# Designing an antibody against S-adenosylmethionine decarboxylase proenzyme

The target is S-adenosylmethionine decarboxylase proenzyme from an Armatimonadota bacterium, and the binder is an antibody Fv with a heavy and a light chain.

Target sequence: MPTQSTTPINGKGVGRQLIMECWECNDKIYSREAIEEALREAVRRANATLLATYVHEFEPYGVSAVAVNAESHIFIHTWPEMGYIAFDAFTCGDHAIPEEAARVIKEVFQPRRVKTYELLRGHWP

Starting antibody: VH: QVQLQQPGAELVKPGASVKLSCKASGYTSKVNLIHWVKQRPGRGLEWIGRIDVENGYVKYNEKFKSKATLTVDKPSSTAYMQLSSLTSEDSAVYYCARLVVSKYFALAYWGQGTTVTVSS VL: QAVVTQESALTTSPGETVTLTCRSSTGAITKLNYANWVQEKPDHLFTGLIGGTSNRLPGVPARFSGSLIGNKAALTITGAQTEDEAIYFCALPHGTDWVFGGGTKLTVL

The predicted pose of the binder on its target:
Amino acid sequence: MPTQSTTPINGKGVGRQLIMECWECNDKIYSREAIEEALREAVRRANATLLATYVHEFEPYGVSAVAVNAESHIFIHTWPEMGYIAFDAFTCGDHAIPEEAARVIKEVFQPRRVKTYELLRGHWP
Amino acid sequence: QVQLQQPGAELVKPGASVKLSCKASGYTSKVNLIHWVKQRPGRGLEWIGRIDVENGYVKYNEKFKSKATLTVDKPSSTAYMQLSSLTSEDSAVYYCARLVVSKYFALAYWGQGTTVTVSS
Amino acid sequence: QAVVTQESALTTSPGETVTLTCRSSTGAITKLNYANWVQEKPDHLFTGLIGGTSNRLPGVPARFSGSLIGNKAALTITGAQTEDEAIYFCALPHGTDWVFGGGTKLTVL
């Protein structure tokens, strides 16, 4: 259980959130099973410790899937009708590699258009 | 039972167009992705593209973008592929197939194919 | 672009176990590639057998199974029957496209 934190020091943040927009994804985006398998692989590749998962399927389609990790979380939400995945990975600590989680999503769903943003969390002005 | 019905044969002249049909029946899932596949005699299979019957969105193999046009008539559950500017290279059997995305992620159900013969 | 390679032909006998393989030129086939197996019998009769690498479709006999062997997808027929004589295609989703192998002609003597 990772208990070591990036302890805030005088206005430094507590973690990073990697946000990735994926457009023109392949048809695995329609499959709850494909999304759940990708989520578990993303946790493994990110060197994160999985604590729990939750997957919800929407009508008529669309999936919201989250992994709660000791290092925080990885989240995937899909809009198959748009070919779109909203992905984010929020991590605390130094050993988790959220970029590897993002790479798994790109490898599985093969979006033709990707935008990635990074947010630093826990700043106090 | 899921069935995909295609006409058996089309005889066409070079330079013409042909519109192939694929009528689905027995469908109960809201996700309905119809794929089109070309088989030339003695050759393997080439994927042409697919259409989402619910929203009409298409994806094409780049090789076929200027040759094939996929459409759907949702009330009749019929997918169509139009092949334009026909040449002898277009003589083939053309299949429609349905991708089932839950549990299997499989090209599960296939039509019997339409044999297109382009002759002068 | 991507090439999917299969054995061109295999011969087996009734009651024997036979394994067909499928290799991708772009890398190892994993469970996340969702390989498909499709059977073609005479008169252009195509039937899906396996999807998602190992998921048998409804109505497909239990003797057919899909798996991964090393870097390849595999279709195993345990206790082959004479009606299993057919051409078997491997298909892989690749990007937004699908790529088919050249097919394996299985003869059951």

The site on the target combines helical residues, including Asp27, Lys28, Tyr30, Ala34, Glu37 and Val108, with loop residues such as Tyr61, Glu81 and Gln110, and a strand residue, Arg112. Numbering runs sequentially along each chain and follows no antibody scheme.

Every structure and binding outcome here is a computational prediction, not a measurement. Each step modifies the baseline, meaning the best design so far, and is compared with it.

## 1. Heavy-chain Ser102 and light-chain Gly95

Problem: Is it true that asparagine in place of heavy-chain Ser102, with arginine in place of light-chain Gly95, leaves binding unaffected?

Solution: Yes, predicted binding is essentially unaffected. In CDR-H3, serine grazes target Glu33, and asparagine only grazes Glu33 and Arg32. In CDR-L3, position 95 keeps its backbone hydrogen bond to target Gln110, which needs no particular side chain. Arginine also rests against Gln110, with no evident net benefit. The baseline stays.

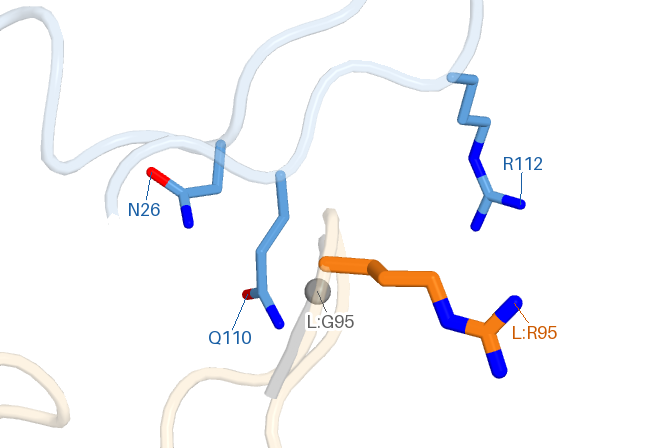
Arginine (orange) in place of light-chain Gly95 (gray), with target Asn26, Gln110 and Arg112 in blue. Only one of the repeated predictions is pictured each time, with dashes for its possible hydrogen bonds; the text counts only contacts that most of the models share.

## 2. Light-chain His94

Problem: What is the expected effect of asparagine in place of light-chain His94?

Solution: It is expected to have essentially no effect. Both residues make only glancing contact with target Gln110, so this CDR-L3 position seems to have little at stake in an exchange of polar side chains. Histidine remains.

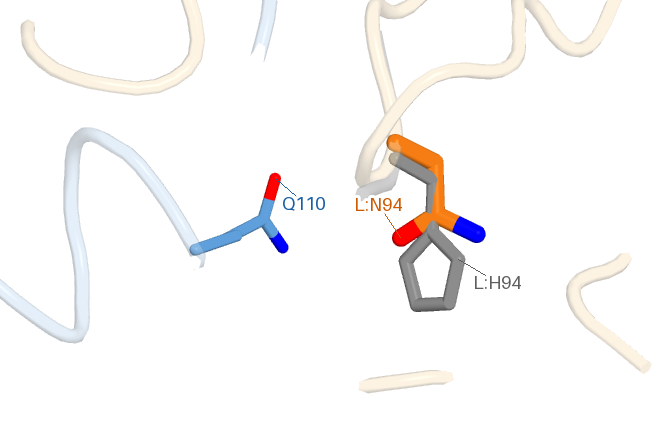
Asparagine in place of light-chain His94, with target Gln110.

## 3. Heavy-chain Asn55

Problem: Explain what serine in place of heavy-chain Asn55 does to binding.

Solution: It enhances predicted binding. Asparagine, in CDR-H2, only brushes target Tyr30, Tyr61 and Glu81, whereas serine settles against Glu81. Nearby, heavy-chain Asp52 gains close contact with both tyrosines and heavy-chain Glu54 with Tyr61, although heavy-chain Val101 loses its backbone hydrogen bond to target Ser31.

The smaller side chain probably lets the whole loop fit more snugly. Ser55 joins the baseline.

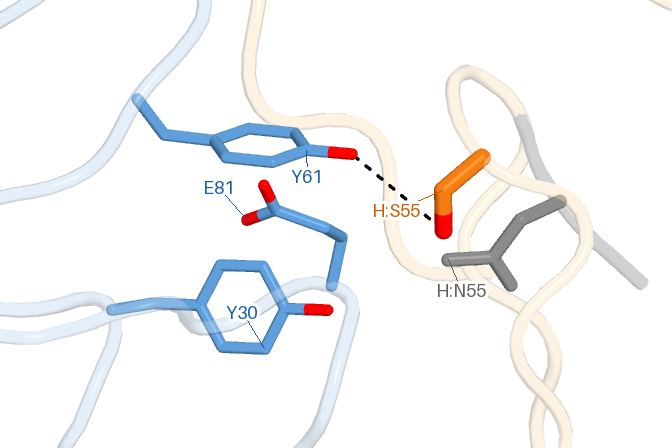
Serine in place of heavy-chain Asn55, with target Tyr30, Tyr61 and Glu81.

## 4. Heavy-chain His35 and Tyr57

Problem: What follows for binding from lysine in place of heavy-chain His35 together with serine in place of heavy-chain Tyr57?

Solution: Nothing, to judge by the prediction. Histidine hardly reaches target Asp27, while lysine forms a salt bridge with it, but heavy-chain Lys59 loses its own bridge to that aspartate. In CDR-H2, tyrosine lies across target Glu81, Met82 and Gly83, and serine merely skims Glu81.

Elsewhere, light-chain Lys31 pairs with target Glu37, and heavy-chain Val101 regains its bond to target Ser31. Gains and losses may cancel, and neither substitution is kept.

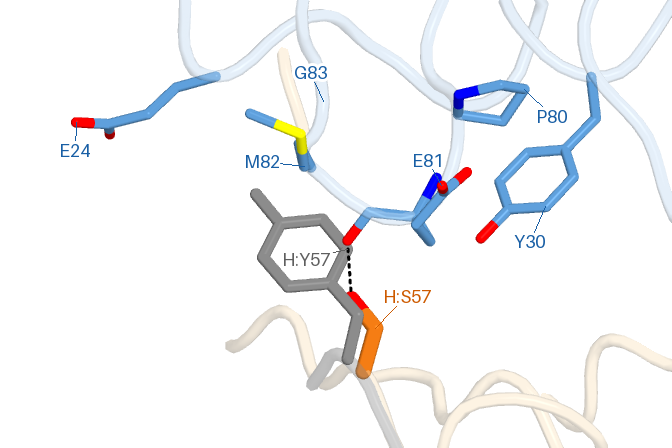
Serine in place of heavy-chain Tyr57, with target residues including Glu81, Met82 and Gly83.

## 5. Heavy-chain Tyr57

Problem: Is it true that glutamine in place of heavy-chain Tyr57 leaves binding unaffected?

Solution: Yes, modelled binding is about the same. Glutamine trades the ring's broad contact with target Glu81, Met82 and Gly83 for a hydrogen bond to the Glu81 backbone. Heavy-chain Val101 again bonds to target Ser31, while light-chain Thr96 and Asp97 lose their packing and salt bridge, respectively, with target Arg112. Taken with step 4, this suggests that an aromatic ring is optional here. The baseline keeps tyrosine.

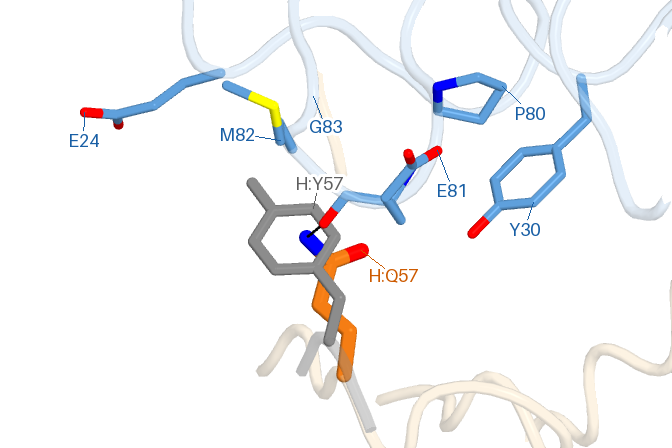
Glutamine in place of heavy-chain Tyr57, with target residues including Glu81, Met82 and Gly83.

## 6. Heavy-chain Asn32 and Gly56

Problem: What is the expected effect of aspartate in place of both heavy-chain Asn32 and heavy-chain Gly56?

Solution: The pair is expected to enhance binding. Neither position, in CDR-H1 and CDR-H2 respectively, holds a steady contact with the target before or after. Light-chain Trp98 gains a hydrogen bond to target Asp27, and light-chain Asp97 loses its salt bridge to target Arg112.

An indirect effect on loop shape is possible, but the contacts do not explain the gain, and neither substitution can be credited alone. Both enter the baseline.

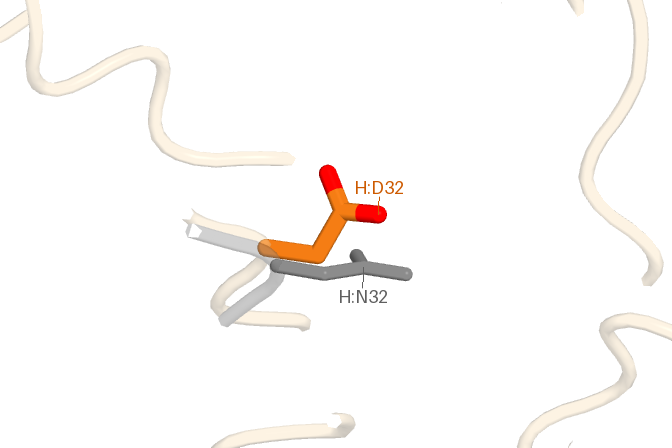
Aspartate in place of heavy-chain Asn32, with no target residue close enough to be drawn.

## 7. Heavy-chain Leu33

Problem: Explain what tyrosine in place of heavy-chain Leu33 does to binding.

Solution: It severely impairs predicted binding. Leucine, in CDR-H1, nestles against target Asp27 and Tyr30. With tyrosine, the antibody cannot be placed reliably on the target, so there are no new contacts to interpret. A plausible reading is that this spot suits a medium-sized nonpolar side chain and cannot accommodate a long, rigid ring. Leucine stays.

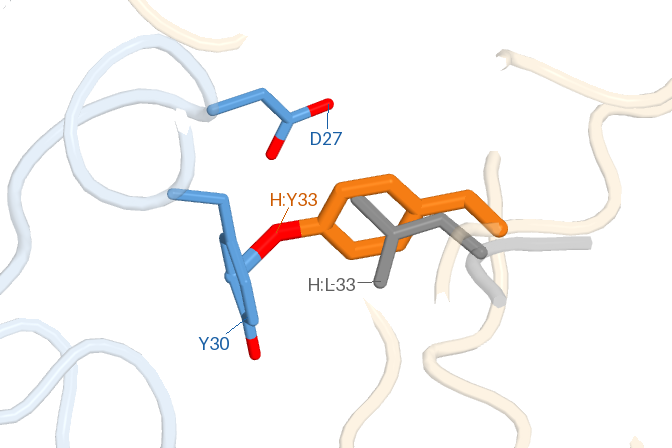
Tyrosine in place of heavy-chain Leu33, with target Asp27 and Tyr30.

## 8. Light-chain Tyr34

Problem: Describe the binding consequence of isoleucine in place of light-chain Tyr34.

Solution: Decline, as predicted binding goes. This CDR-L1 tyrosine lies against target Lys28, Ala34 and Glu37, and hydrogen-bonds to Glu37 and the Ala34 backbone. Isoleucine, shorter and without a hydroxyl, retains only the contact with Lys28.

Heavy-chain Phe105 and light-chain Lys31 gain some packing, but heavy-chain Leu33, Glu54 and Ser55 each lose contact with part of the site. The target helix appears to need tyrosine's reach and polar tip, and the substitution is dropped.

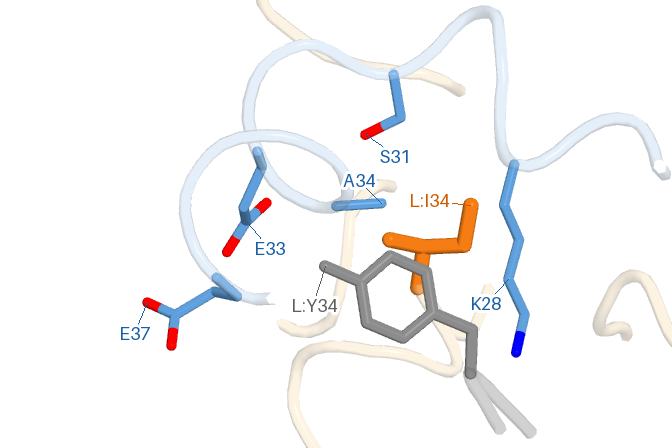
Isoleucine in place of light-chain Tyr34, with target residues including Lys28, Ala34 and Glu37.

## 9. Heavy-chain Val58 and light-chain Leu32

Problem: Is it true that isoleucine in place of heavy-chain Val58, with valine in place of light-chain Leu32, leaves binding unaffected?

Solution: No, binding is predicted to drop. Position 58 in CDR-H2 has no lasting target contact with either residue. In CDR-L1, leucine reaches target Glu37, Glu41 and Val108. Valine keeps the backbone hydrogen bond to target Lys28 and still meets Val108, but falls short of the glutamates. Heavy-chain Lys59 also loses its salt bridge to target Asp27.

The shortened side chain is the likelier cause, though this step cannot separate the substitutions. Neither is kept.

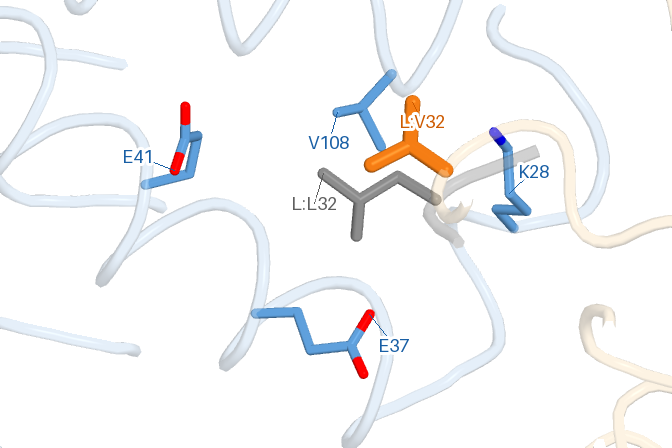
Valine in place of light-chain Leu32, with target Lys28, Glu37, Glu41 and Val108.

## 10. Heavy-chain Leu33

Problem: What is the expected effect of glutamate in place of heavy-chain Leu33?

Solution: It is expected to diminish binding greatly. Leucine's fit against target Asp27 and Tyr30 gives way to a complex too uncertain to interpret. Glutamate would bring a negative charge beside Asp27 and remove a nonpolar partner for Tyr30. Together with step 7, this suggests that both size and polarity matter here. Leucine remains.

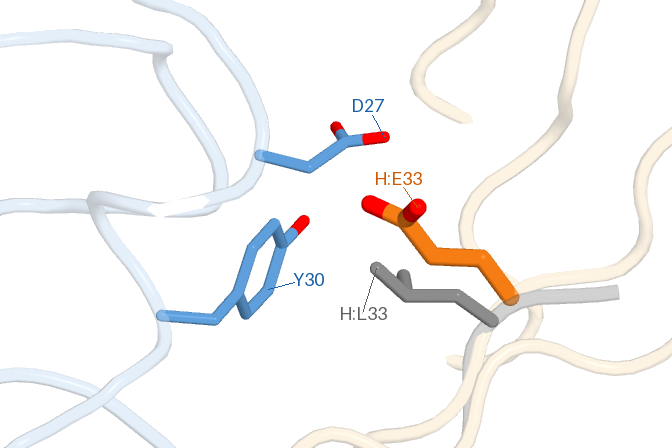
Glutamate in place of heavy-chain Leu33, with target Asp27 and Tyr30.

## 11. Heavy-chain Asp52 and light-chain Pro93

Problem: Explain what leucine in place of both heavy-chain Asp52 and light-chain Pro93 does to binding.

Solution: It sharply impairs predicted binding. In the baseline, Asp52 sits against target Tyr30 and Tyr61 and hydrogen-bonds to both, while Pro93 touches target Lys28. The variant yields no trustworthy binding arrangement.

A leucine side chain cannot make aspartate's hydrogen bonds, and removing proline may loosen CDR-L3. Either substitution, or both, could be responsible, and the baseline is unchanged.

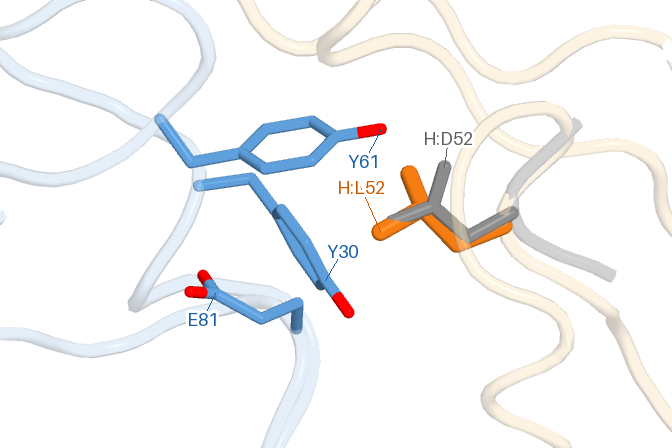
Leucine in place of heavy-chain Asp52, with target Tyr30, Tyr61 and Glu81.

## 12. Light-chain Asn33

Problem: Describe the binding consequence of serine in place of light-chain Asn33.

Solution: Improvement, according to the prediction. Both residues only graze target Lys28, so the contacts leave the gain unexplained. The position lies between light-chain Leu32 and Tyr34, and a smaller residue might help CDR-L1 present those neighbours. Ser33 is carried forward.

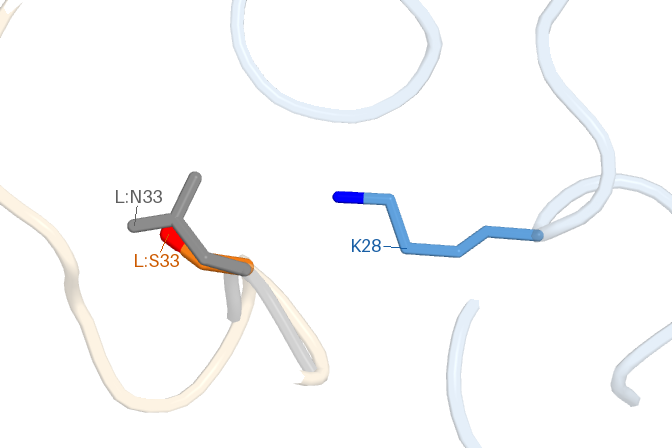
Serine in place of light-chain Asn33, with target Lys28.

## 13. Heavy-chain Ser55 and light-chain Tyr34

Problem: Is it true that aspartate in place of heavy-chain Ser55, with isoleucine in place of light-chain Tyr34, leaves binding unaffected?

Solution: No, predicted binding drops steeply. Aspartate preserves the hydrogen bond that serine now makes to target Tyr61, but presses its negative charge close to target Glu81. Isoleucine touches target Lys28 and Ala34 without tyrosine's hydrogen bonds to Ala34 and Glu37. Heavy-chain Leu33, Glu54 and Tyr57 lose some packing, while heavy-chain Phe105 and light-chain Lys31 gain some.

The fall exceeds that for isoleucine alone in step 8, which suggests an added cost from charge repulsion, although the baseline has since changed. Both substitutions are dropped.

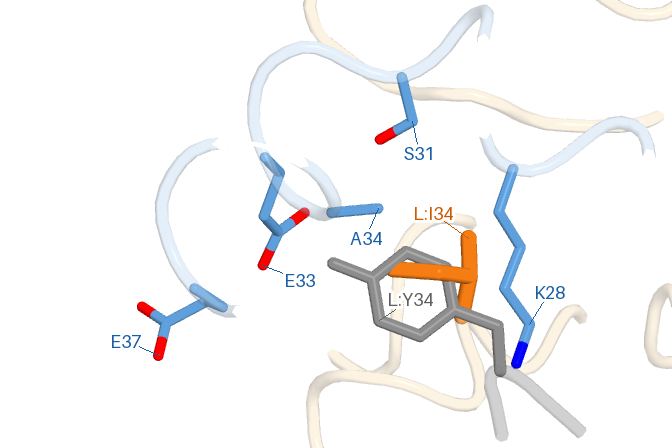
Isoleucine in place of light-chain Tyr34, with target residues including Lys28, Ala34 and Glu37.

## 14. Heavy-chain Val58

Problem: What is the expected effect of isoleucine in place of heavy-chain Val58?

Solution: No appreciable effect on binding is expected. Neither of these similar, branched residues engages the target steadily. Valine stays, and the result points to valine in place of light-chain Leu32 as the probable source of the decline in step 9.

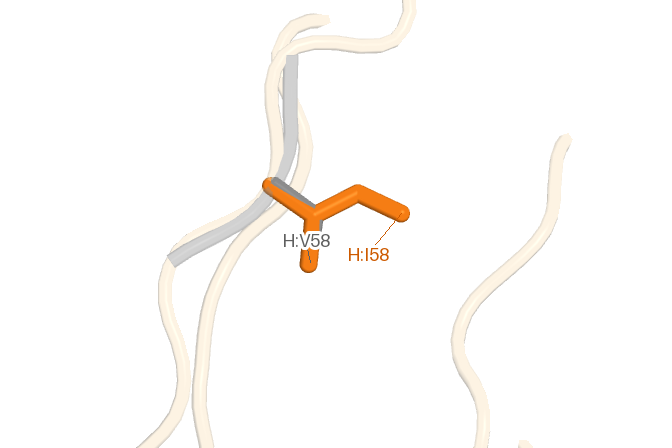
Isoleucine in place of heavy-chain Val58, with no target residue near enough to be drawn.

## 15. Heavy-chain Phe105

Problem: Explain what tyrosine in place of heavy-chain Phe105 does to binding.

Solution: It greatly impairs modelled binding. Both rings, in CDR-H3, lie against target Asp27 and Lys28, and tyrosine even adds a hydrogen bond to the Lys28 backbone. However, heavy-chain Val101 loses contact with target Ser31, and light-chain Trp98 loses its hydrogen bond to Asp27.

Making room for the hydroxyl may disturb a close fit, so a new hydrogen bond need not be a net gain. Phenylalanine is retained.

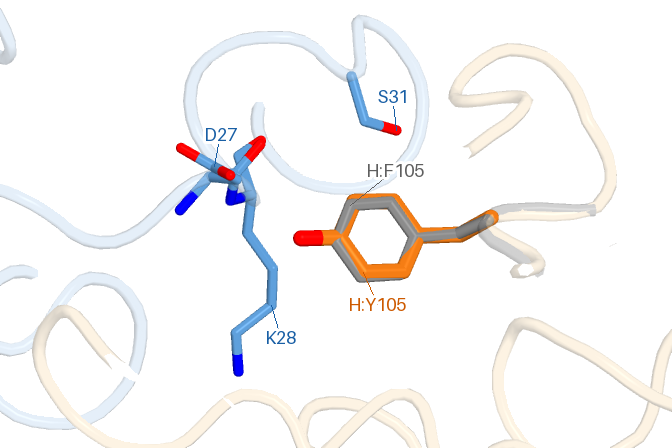
Tyrosine in place of heavy-chain Phe105, with target Asp27, Lys28 and Ser31.

## 16. Heavy-chain Phe105

Problem: Describe the binding consequence of leucine in place of heavy-chain Phe105.

Solution: Decline, though the predicted loss is smaller than with tyrosine. Leucine still meets target Asp27 and Lys28. Heavy-chain Ser102 gains a backbone hydrogen bond to target Ser31, but heavy-chain Leu33 loses contact with Asp27. Leucine probably underfills a space that tyrosine overfills, and the baseline keeps phenylalanine.

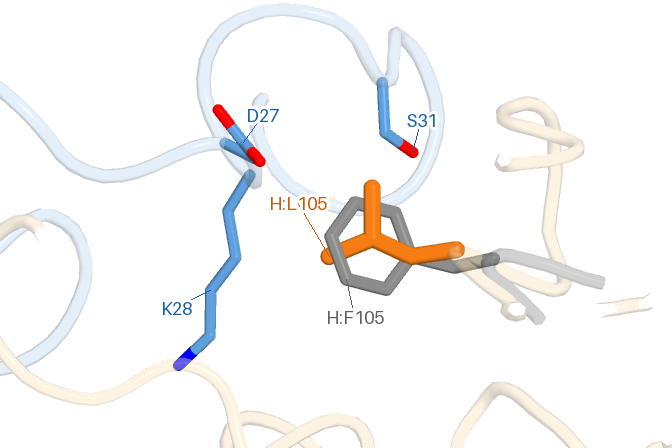
Leucine in place of heavy-chain Phe105, with target Asp27, Lys28 and Ser31.

## 17. Light-chain Leu32

Problem: Is it true that methionine in place of light-chain Leu32 leaves binding unaffected?

Solution: Yes, computed binding is essentially unaffected. Methionine keeps the backbone hydrogen bond to target Lys28 and, like leucine, reaches target Glu37, Glu41 and Val108. Set beside valine in step 9, this suggests that sufficient nonpolar length matters more than exact shape. Leucine stays.

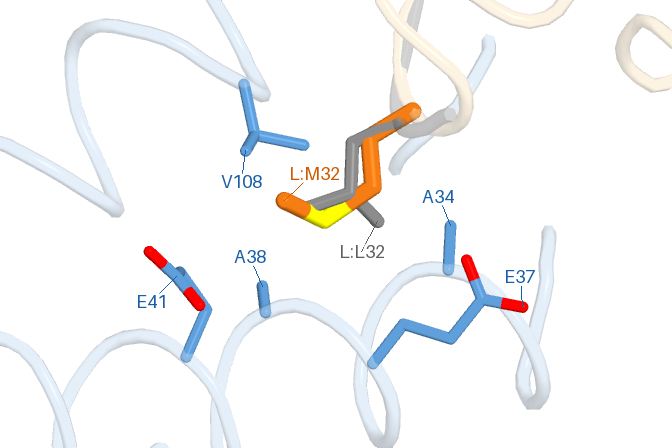
Methionine in place of light-chain Leu32, with target residues including Glu37, Glu41 and Val108.

## The resulting design

The best design is the baseline from step 12. It carries aspartate in place of heavy-chain Asn32 and Gly56, and serine in place of heavy-chain Asn55 and light-chain Asn33. It is predicted to bind far better than the starting antibody, with a confidently modelled interface.

Final antibody: VH: QVQLQQPGAELVKPGASVKLSCKASGYTSKVDLIHWVKQRPGRGLEWIGRIDVESDYVKYNEKFKSKATLTVDKPSSTAYMQLSSLTSEDSAVYYCARLVVSKYFALAYWGQGTTVTVSS VL: QAVVTQESALTTSPGETVTLTCRSSTGAITKLSYANWVQEKPDHLFTGLIGGTSNRLPGVPARFSGSLIGNKAALTITGAQTEDEAIYFCALPHGTDWVFGGGTKLTVL

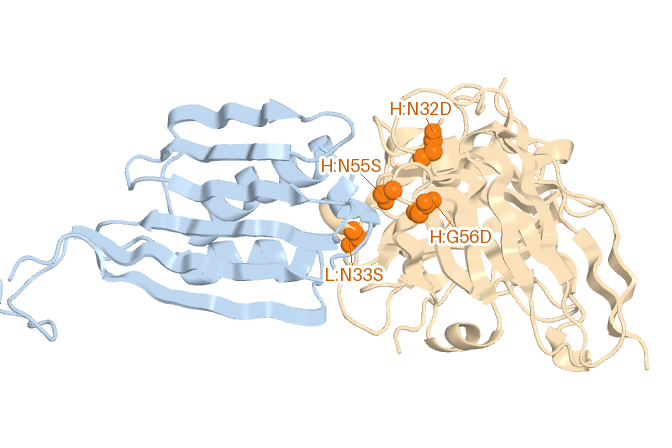
The whole final complex, with the target pale blue, the antibody pale orange and side chains that differ from the start as orange spheres.

## What this target wants from a binder

The predictions favor closely fitted nonpolar side chains around target Asp27, Lys28 and Tyr30, specifically leucine at heavy-chain 33 and phenylalanine at heavy-chain 105. Along the neighbouring helix, they favor tyrosine at light-chain 34, for its reach and hydrogen bonds, and leucine or methionine at light-chain 32.

Polar contacts surround this core. Heavy-chain Arg50 and Lys59 form salt bridges with target Asp27, light-chain Trp98 hydrogen-bonds to it, and heavy-chain Asp52 bonds to target Tyr30 and Tyr61, although none is tested alone. Beside these anchors, the predictions favor small serines at heavy-chain 55 and light-chain 33, and the aspartates at heavy-chain 32 and 56 as a pair. Heavy-chain 57, 58 and 102 and light-chain 94 and 95 appear to tolerate the substitutions tried.

The predictions argue against bulk or negative charge at heavy-chain 33, an added hydroxyl or a smaller side chain at heavy-chain 105, and shorter side chains at light-chain 32 and 34. Less certainly, they also disfavor an acid at heavy-chain 55, next to target Glu81, and replacing heavy-chain Asp52 and light-chain Pro93 together with leucine.